Our target is a muconolactone isomerase domain-containing protein from Actinomycetota. The site we are looking at is mostly helical, a surface where small glycines and alanines lie among charged side chains, with a little strand and loop alongside.

Here is the target sequence: MLFFVRFDVTQPATVPNADLVETWKREAEAAIGAIEAGAVKHLWKVAGQRVVLAVVDLPTPEDLDRALGGLPIIREMGSGVRTEAVPIYEYTTFAEDLMGGVHGP

And here is the nanobody we start from: EVQLVESGGGVVQPGGSLRLSCVASRISVGDSMMAWYRQTPGNQRDWLATIMMDGFKLYADSVKGRFTVSRDNAKNTVYLQMNSLRPEDTALYYCRDHHYGYWGQGTLVTVSS

Computed backbone of the complex, before any changes:
Amino acid sequence: MLFFVRFDVTQPATVPNADLVETWKREAEAAIGAIEAGAVKHLWKVAGQRVVLAVVDLPTPEDLDRALGGLPIIREMGSGVRTEAVPIYEYTTFAEDLMGGVHGP
Amino acid sequence: EVQLVESGGGVVQPGGSLRLSCVASRISVGDSMMAWYRQTPGNQRDWLATIMMDGFKLYADSVKGRFTVSRDNAKNTVYLQMNSLRPEDTALYYCRDHHYGYWGQGTLVTVSS
């Protein structure tokens, strides 16, 4: 099951830049592992912003919640991280359903 | 500094089984994404299996159904159970922590007919 995920990182006023960088280093290492494992299909850093975009492939929404809750940046700076996630699927699947006259949204 | 020590490698016949161990120090295996990799001469390290902090497990297609990753937090150890071994599984096997990015030194598995 595919999800599009957006992470917005806001540095809390009480957190020095150096601590944010150290937390983000651990986050980056976890991200490398998730990419290699195929759980993250695409991962982009938005240039000039503290925003990360991902396409995640996990079996269920519950698995997504568990994976997000385990991320270093969420665990260590959760009040400074806003997460938005939406379920997505292949547009070609949607198009095939349209061509076949399947009743849908 | 984090140390990861693999063990359990050896020589086994095709169709045989081995269990590899990765003992961690100065990191808790329950607080890190832990992974197994292997390397053959002249090639890059290949990802095999990952155990997430919540216990969710992911496998490469080449080993799915034959290999099982697990951990014992009390022993601070990650395991790779390898069943139905094939000659192409001959490699140096590494564990890695995806919290700080440390590697073990590896343990050799040889599958020979």

Residues are numbered sequentially along each chain, not by an antibody scheme. Every structure is computed rather than measured, and each gain or loss in binding reflects how a structure prediction model rates that variant's interface.

In the first trial, we put asparagine in place of Asp54, a CDR2 residue that rests against the target's Arg66. With asparagine there, the binder is predicted to roughly match the running best, so we keep the starting design. Asn54 hydrogen-bonds to the backbone of target Arg66 and touches Gly69 and Gly70, but nearby contacts shift, and binder Asp31 loses its salt bridge to target Arg75. The gains and losses may simply cancel.

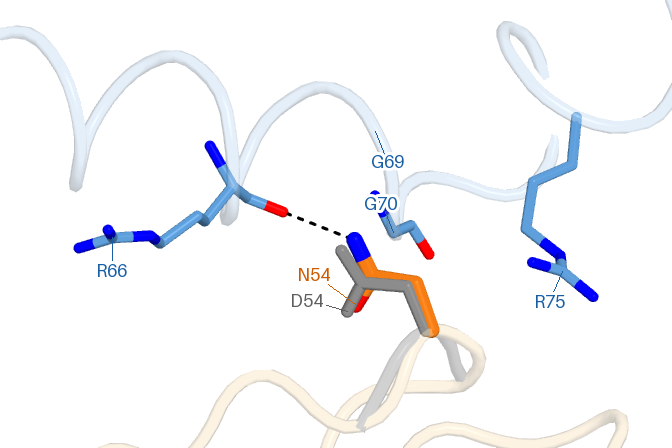
Asparagine (orange) in place of Asp54 (gray), with target Arg66, Gly69, Gly70 and Arg75 in blue and the old binder laid onto the new pose. Throughout, dashed lines are the polar contacts of just the one model drawn; the discussion ignores those that don't recur across predictions.

Next come glutamate in place of Met53, tyrosine in place of Phe56 and lysine in place of Gly101. In CDR2, Met53 touches target Gly70 and Phe56 touches target Pro59 and Asp63, while Gly101 in CDR3 grazes target Glu29. The prediction on this target: a probable large impairment. The model finds no convincing placement for the binder, and we cannot single out one change as the cause.

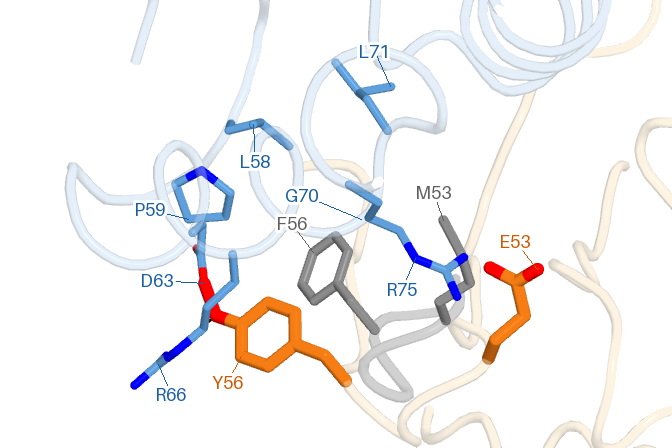
Glutamate in place of Met53 and tyrosine in place of Phe56, near target Pro59, Asp63 and Gly70.

Now take isoleucine in place of Met53, on its own, at that contact with target Gly70. For predicted binding, the change is strongly beneficial, and it gives us a new running best. Isoleucine touches the same glycine, so the contacts do not explain the gain. Perhaps a shorter, less flexible hydrophobic side chain covers the exposed backbone at a lower cost in mobility.

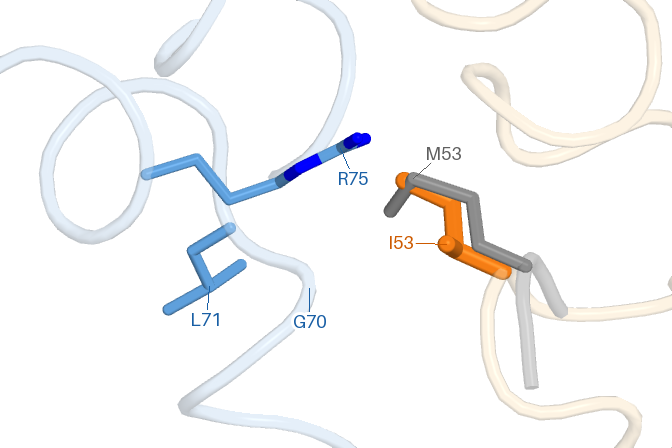
Isoleucine in place of Met53, beside target Gly70, Leu71 and Arg75.

Over in CDR1, we try glutamine in place of Met33, which lies against target Gly33 and Ala34. In the model, this change seems to hurt badly. Gln33 hydrogen-bonds to the backbone of target Ala30, but the old packing goes, as do CDR2 contacts with target Ala67 and Leu58. A polar amide is probably a poor trade for methionine over such a nonpolar patch.

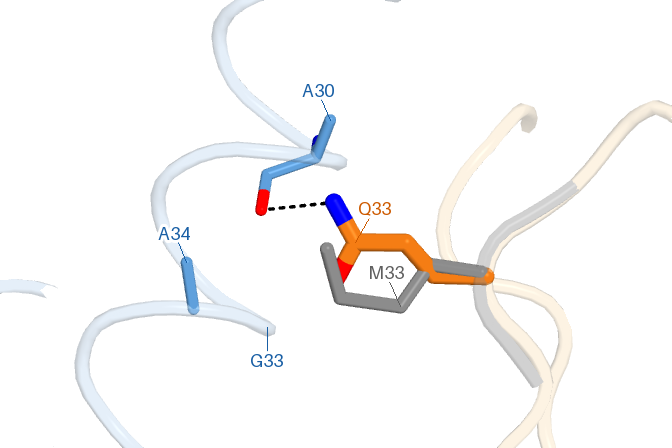
Glutamine in place of Met33, with target Ala30, Gly33 and Ala34.

What about arginine in place of Ile53, our contact with target Gly70? With arginine there, the binder is expected to underperform the running best. Arg53 still reaches the glycine and also touches target Arg75, which brings two positive charges together. Repulsion is the likely cost.

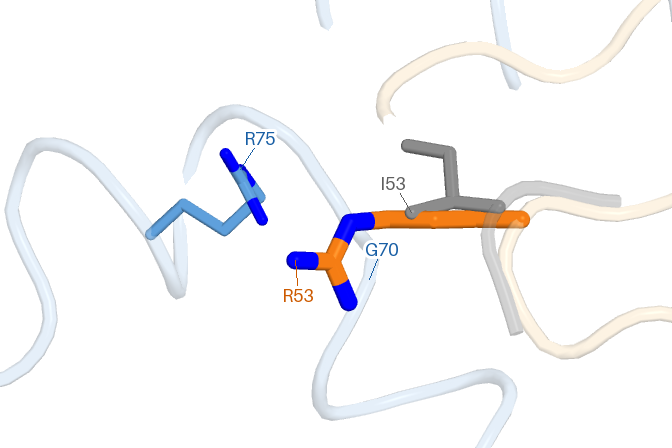
Arginine in place of Ile53, with target Gly70 and Arg75.

We turn to CDR3 and put tyrosine in place of His98. This histidine hydrogen-bonds to target Glu29, shares a backbone hydrogen bond with target Ala30 and sits against target Gly33. The forecast: a probable severe impairment. No reliable bound arrangement emerges, which suggests that histidine's compact ring and its bonding to Glu29 are hard to replace.

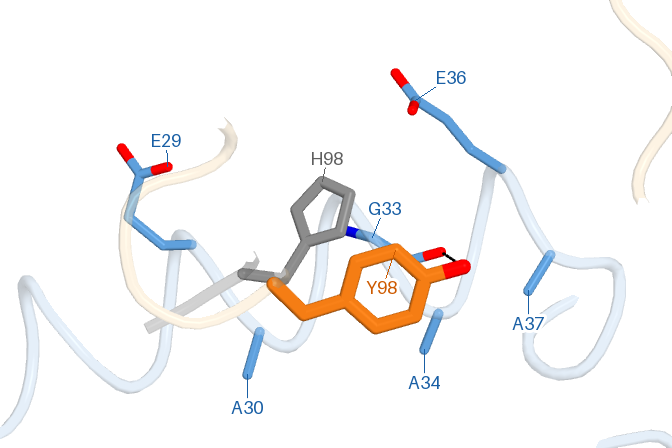
Tyrosine in place of His98, near target Glu29, Ala30 and Gly33.

Back in CDR1, we try tryptophan in place of Met33, over target Gly33 and Ala34. For modelled binding, tryptophan is highly detrimental, and the binder's position becomes uncertain. Taken with the glutamine result, this hints that the spot needs a side chain that is both nonpolar and slender.

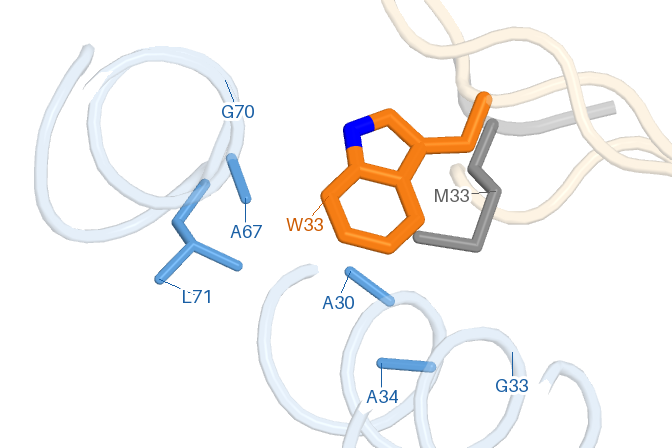
Tryptophan in place of Met33, among target Gly33, Ala34, Ala67 and Leu71.

The next trial puts asparagine in place of His99, a CDR3 residue leaning on target Arg26. The change seems to hurt predicted binding a great deal. We have no trustworthy complex to inspect, but a small amide may not replace the flat surface that a ring offers to arginine.

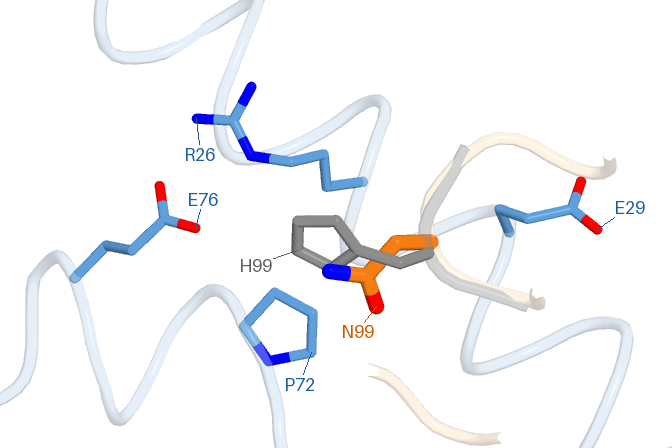
Asparagine in place of His99, with target Arg26, Glu29, Pro72 and Glu76.

Now we combine glutamine in place of Phe56, glutamate in place of Asp97 and glutamate in place of Gly101. Phe56 currently covers target Leu58, Pro59 and Asp63, and the two CDR3 residues just brush target Glu29. With these in place, the binder is predicted to fall far short of the running best, and it cannot be placed with confidence. Losing the aromatic ring could be responsible, as could adding negative charge near Glu29.

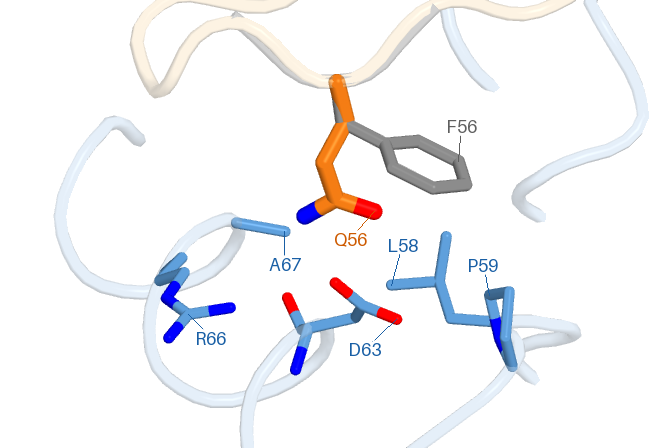
Glutamine in place of Phe56, laid onto the earlier design's pose near target Leu58, Pro59 and Asp63.

Consider tryptophan in place of Asp54, the CDR2 residue against target Arg66. The computed verdict: a probable improvement, and we carry it forward alongside Ile53. Trp54 spreads across target Leu58, Arg66 and Ala67 and hydrogen-bonds to target Asp63, while binder Met52 gives up its own contact with Ala67. The indole probably suits this spot because it offers a broad surface and a hydrogen bond donor together.

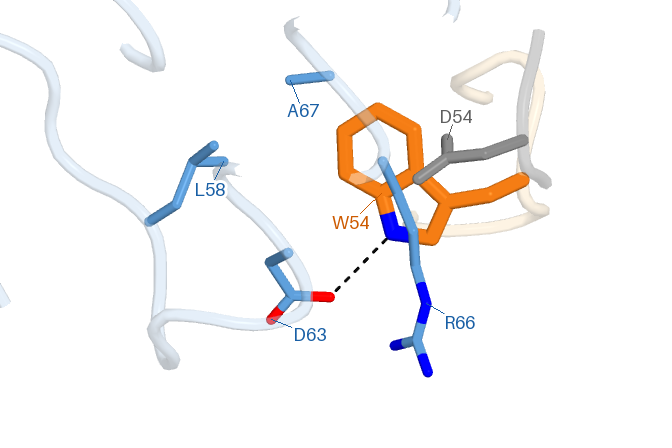
Tryptophan in place of Asp54, with target Leu58, Asp63, Arg66 and Ala67.

Then we try glutamine in place of the binder's own Leu58, tryptophan in place of Arg96 and phenylalanine in place of His98. That CDR2 leucine touches target Ala37, and in CDR3, Arg96 forms a salt bridge with target Glu29, the partner of His98. These changes seem to do serious harm in the model, leaving no dependable complex. Neither new CDR3 side chain is well suited to a carboxylate, though the leucine change could contribute too.

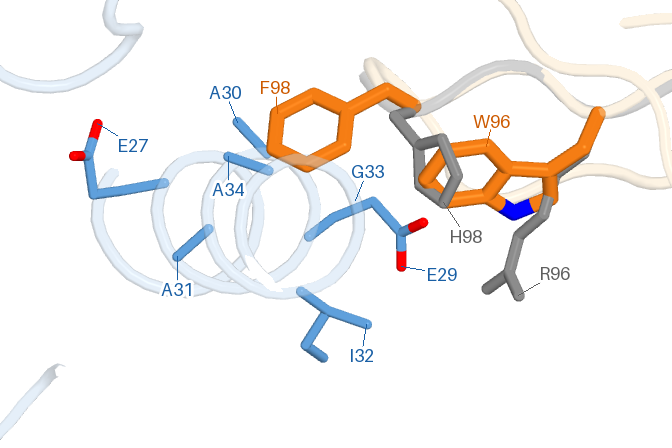
Tryptophan in place of Arg96 and phenylalanine in place of His98, laid onto the earlier design's pose near target Glu29, Ala30 and Gly33.

Another combination brings asparagine in place of Asp31, alanine in place of Ser32 and tyrosine in place of Phe56. In CDR1, Asp31 now only skims target Arg75 and Ser32 has no consistent contact, while Phe56 in CDR2 rests on target Leu58 and Pro59. With all three in place, the binder is predicted to outperform the running best, and we keep them. Asn31 makes a backbone hydrogen bond to Arg75, Ala32 still has no steady partner, and Tyr56 preserves the ring's packing. The new bond may help, but the credit belongs to the set.

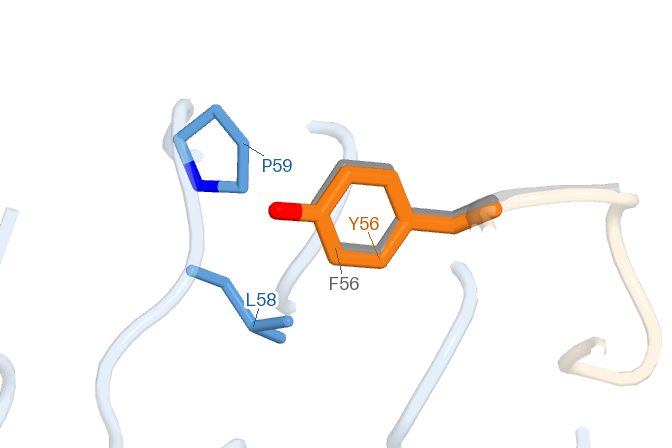
Tyrosine in place of Phe56, beside target Leu58 and Pro59.

Next is asparagine in place of Asp97, which makes only glancing contact with target Glu29. The prediction here: a probable impairment. Asn97 has no lasting contact with the target, and so small a difference hardly explains the result. The aspartate might help shape CDR3 between Arg96 and His98.

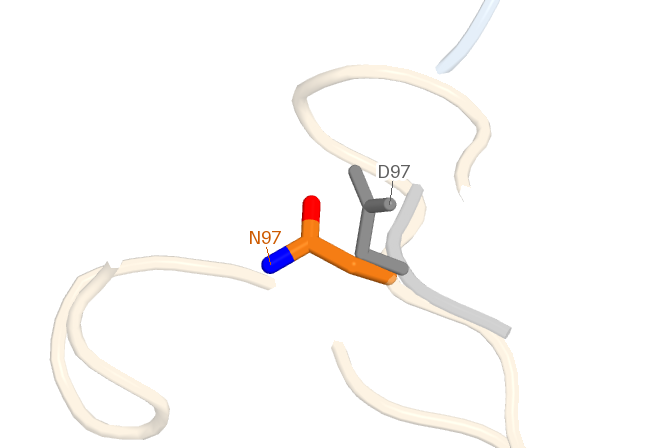
Asparagine in place of Asp97, with no target residue close enough to draw.

We move on to valine in place of Ile53, threonine in place of binder Leu58 and tyrosine in place of His98. On the target, the first touches Gly70, the second Ala37, and the third Glu29 and Gly33. For expected binding, the combination is detrimental. Val53 scarcely reaches Gly70, and Thr58 hydrogen-bonds to the backbone of Ala37. This time Tyr98 finds a place against target Glu29, Ile32 and Gly33, with a backbone bond to Ala30. But the hydrogen bond to Glu29 is gone, and framework Tyr37 loses its hold on target Glu36. Those losses plausibly outweigh the gains.

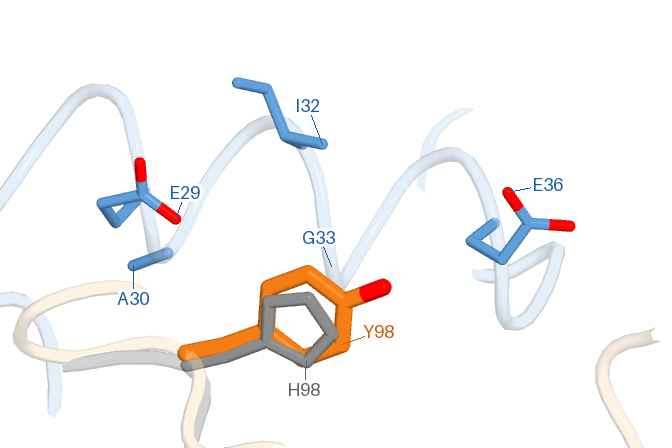
Tyrosine in place of His98, with target Glu29, Ala30, Ile32, Gly33 and Glu36.

Suppose we put lysine in place of His98, again at target Glu29 and Gly33. The change seems to hurt the computed binding severely, and the model settles on no clear arrangement. A positive charge near the glutamate is apparently not enough, so histidine's shape and bonding geometry probably matter.

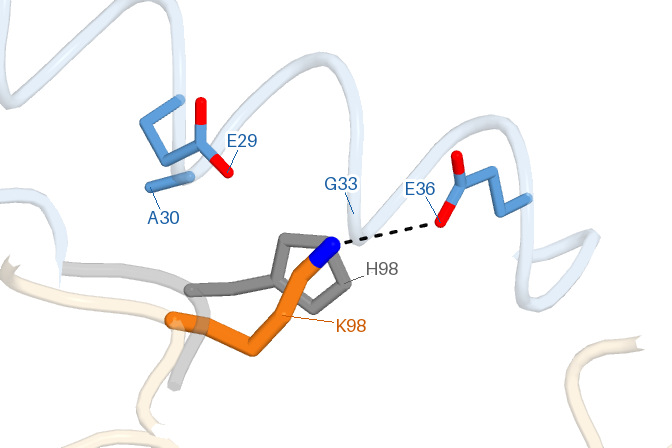
Lysine in place of His98, near target Glu29, Ala30 and Gly33.

Now we have tryptophan in place of Thr50, valine in place of binder Leu58 and histidine in place of Arg96. Both CDR2 residues touch target Ala37, and the arginine pairs with target Glu29. With these changes, the binder is predicted to underperform the running best by a wide margin, and its placement is unreliable. Tryptophan may crowd the helix, and the shorter, mostly neutral histidine is unlikely to keep the salt bridge, but we cannot separate the effects.

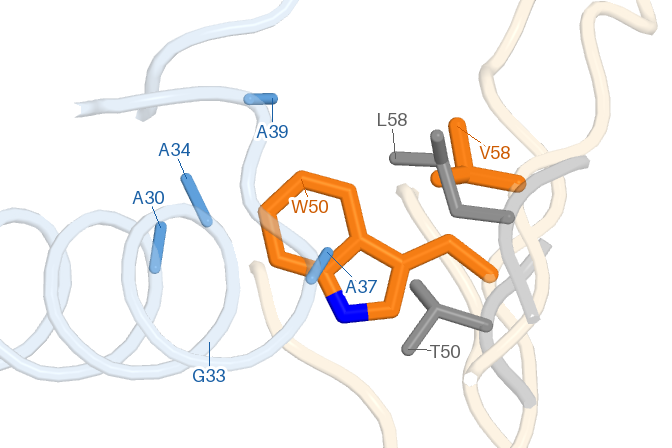
Tryptophan in place of Thr50 and valine in place of binder Leu58, near target Gly33, Ala34, Ala37 and Ala39.

We also try arginine in place of Tyr56, isoleucine in place of binder Leu58 and isoleucine in place of Arg96. On the target, the tyrosine covers Leu58 and Pro59, the leucine meets Ala37, and Arg96 bridges to Glu29. The modelled outcome: a probable major impairment. Arg56 keeps only Pro59, Ile58 hardly meets Ala37, and binder Trp54 loses target Leu58. Ile96 makes no stable contact, so the likely cause is the missing salt bridge together with thinner packing.

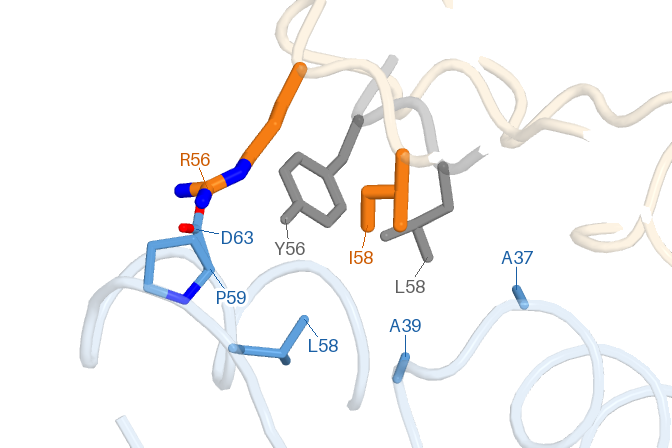
Arginine in place of Tyr56 and isoleucine in place of binder Leu58, with target Ala37, Leu58 and Pro59.

Returning to CDR1, we put serine in place of Asn31, whose backbone hydrogen-bonds to target Arg75. The change seems to do essentially nothing to predicted binding, so asparagine stays. Serine makes the same bond, presumably because a backbone contact depends little on which small polar side chain is attached.

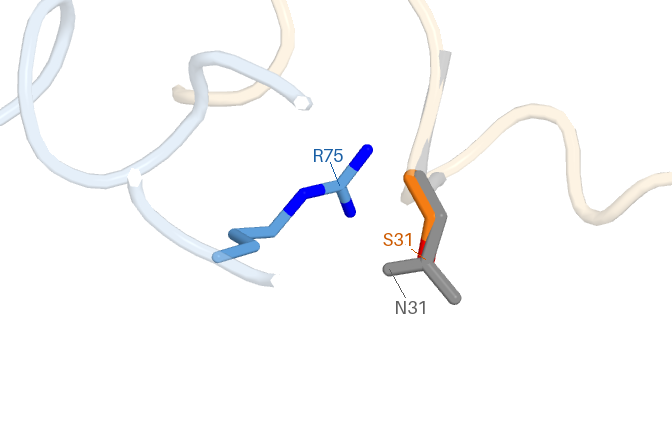
Serine in place of Asn31, beside target Arg75.

That leaves our overall best design, carrying Asn31, Ala32, Ile53, Trp54 and Tyr56. Its interface is modelled with confidence, and it is predicted to bind far better than the starting nanobody.

Here is its sequence: EVQLVESGGGVVQPGGSLRLSCVASRISVGNAMMAWYRQTPGNQRDWLATIMIWGYKLYADSVKGRFTVSRDNAKNTVYLQMNSLRPEDTALYYCRDHHYGYWGQGTLVTVSS

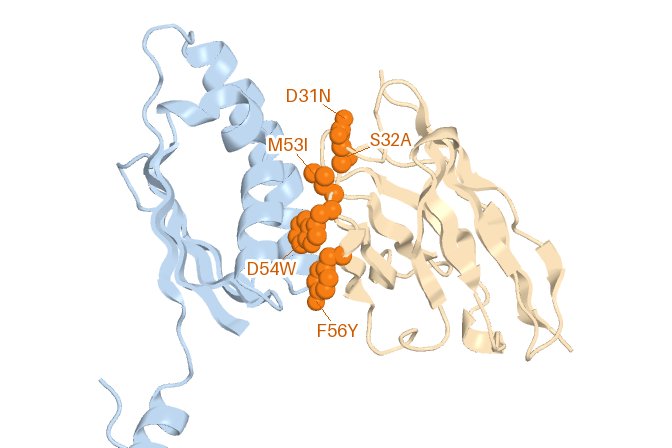
The whole final complex, with the target in pale blue, the binder in pale orange and side chains that differ from the start as orange spheres.

So what does this target want from a binder? In CDR2, the predictions favor hydrophobic and aromatic cover: isoleucine at 53 over target Gly70, tryptophan at 54 across target Leu58, Arg66 and Ala67 with a bond to Asp63, and an aromatic ring at 56 beside target Pro59. In CDR1, they favor slender, nonpolar methionine at 33, while position 31 works through its backbone and accepts asparagine or serine.

In CDR3, they favor keeping Arg96 and His98 as polar partners for target Glu29, aspartate between them, and His99 against target Arg26. Binder Tyr100 also touches that arginine, and binder Tyr37, Trp47, Thr50 and Leu58 cover target Glu36 and Ala37, although no trial tests these five individually.

The predictions argue against a positive charge at binder position 53 near target Arg75, a polar or bulky side chain at 33, and replacements along positions 96 to 99, even ones that look conservative. And they caution us against giving up good packing just to gain a hydrogen bond.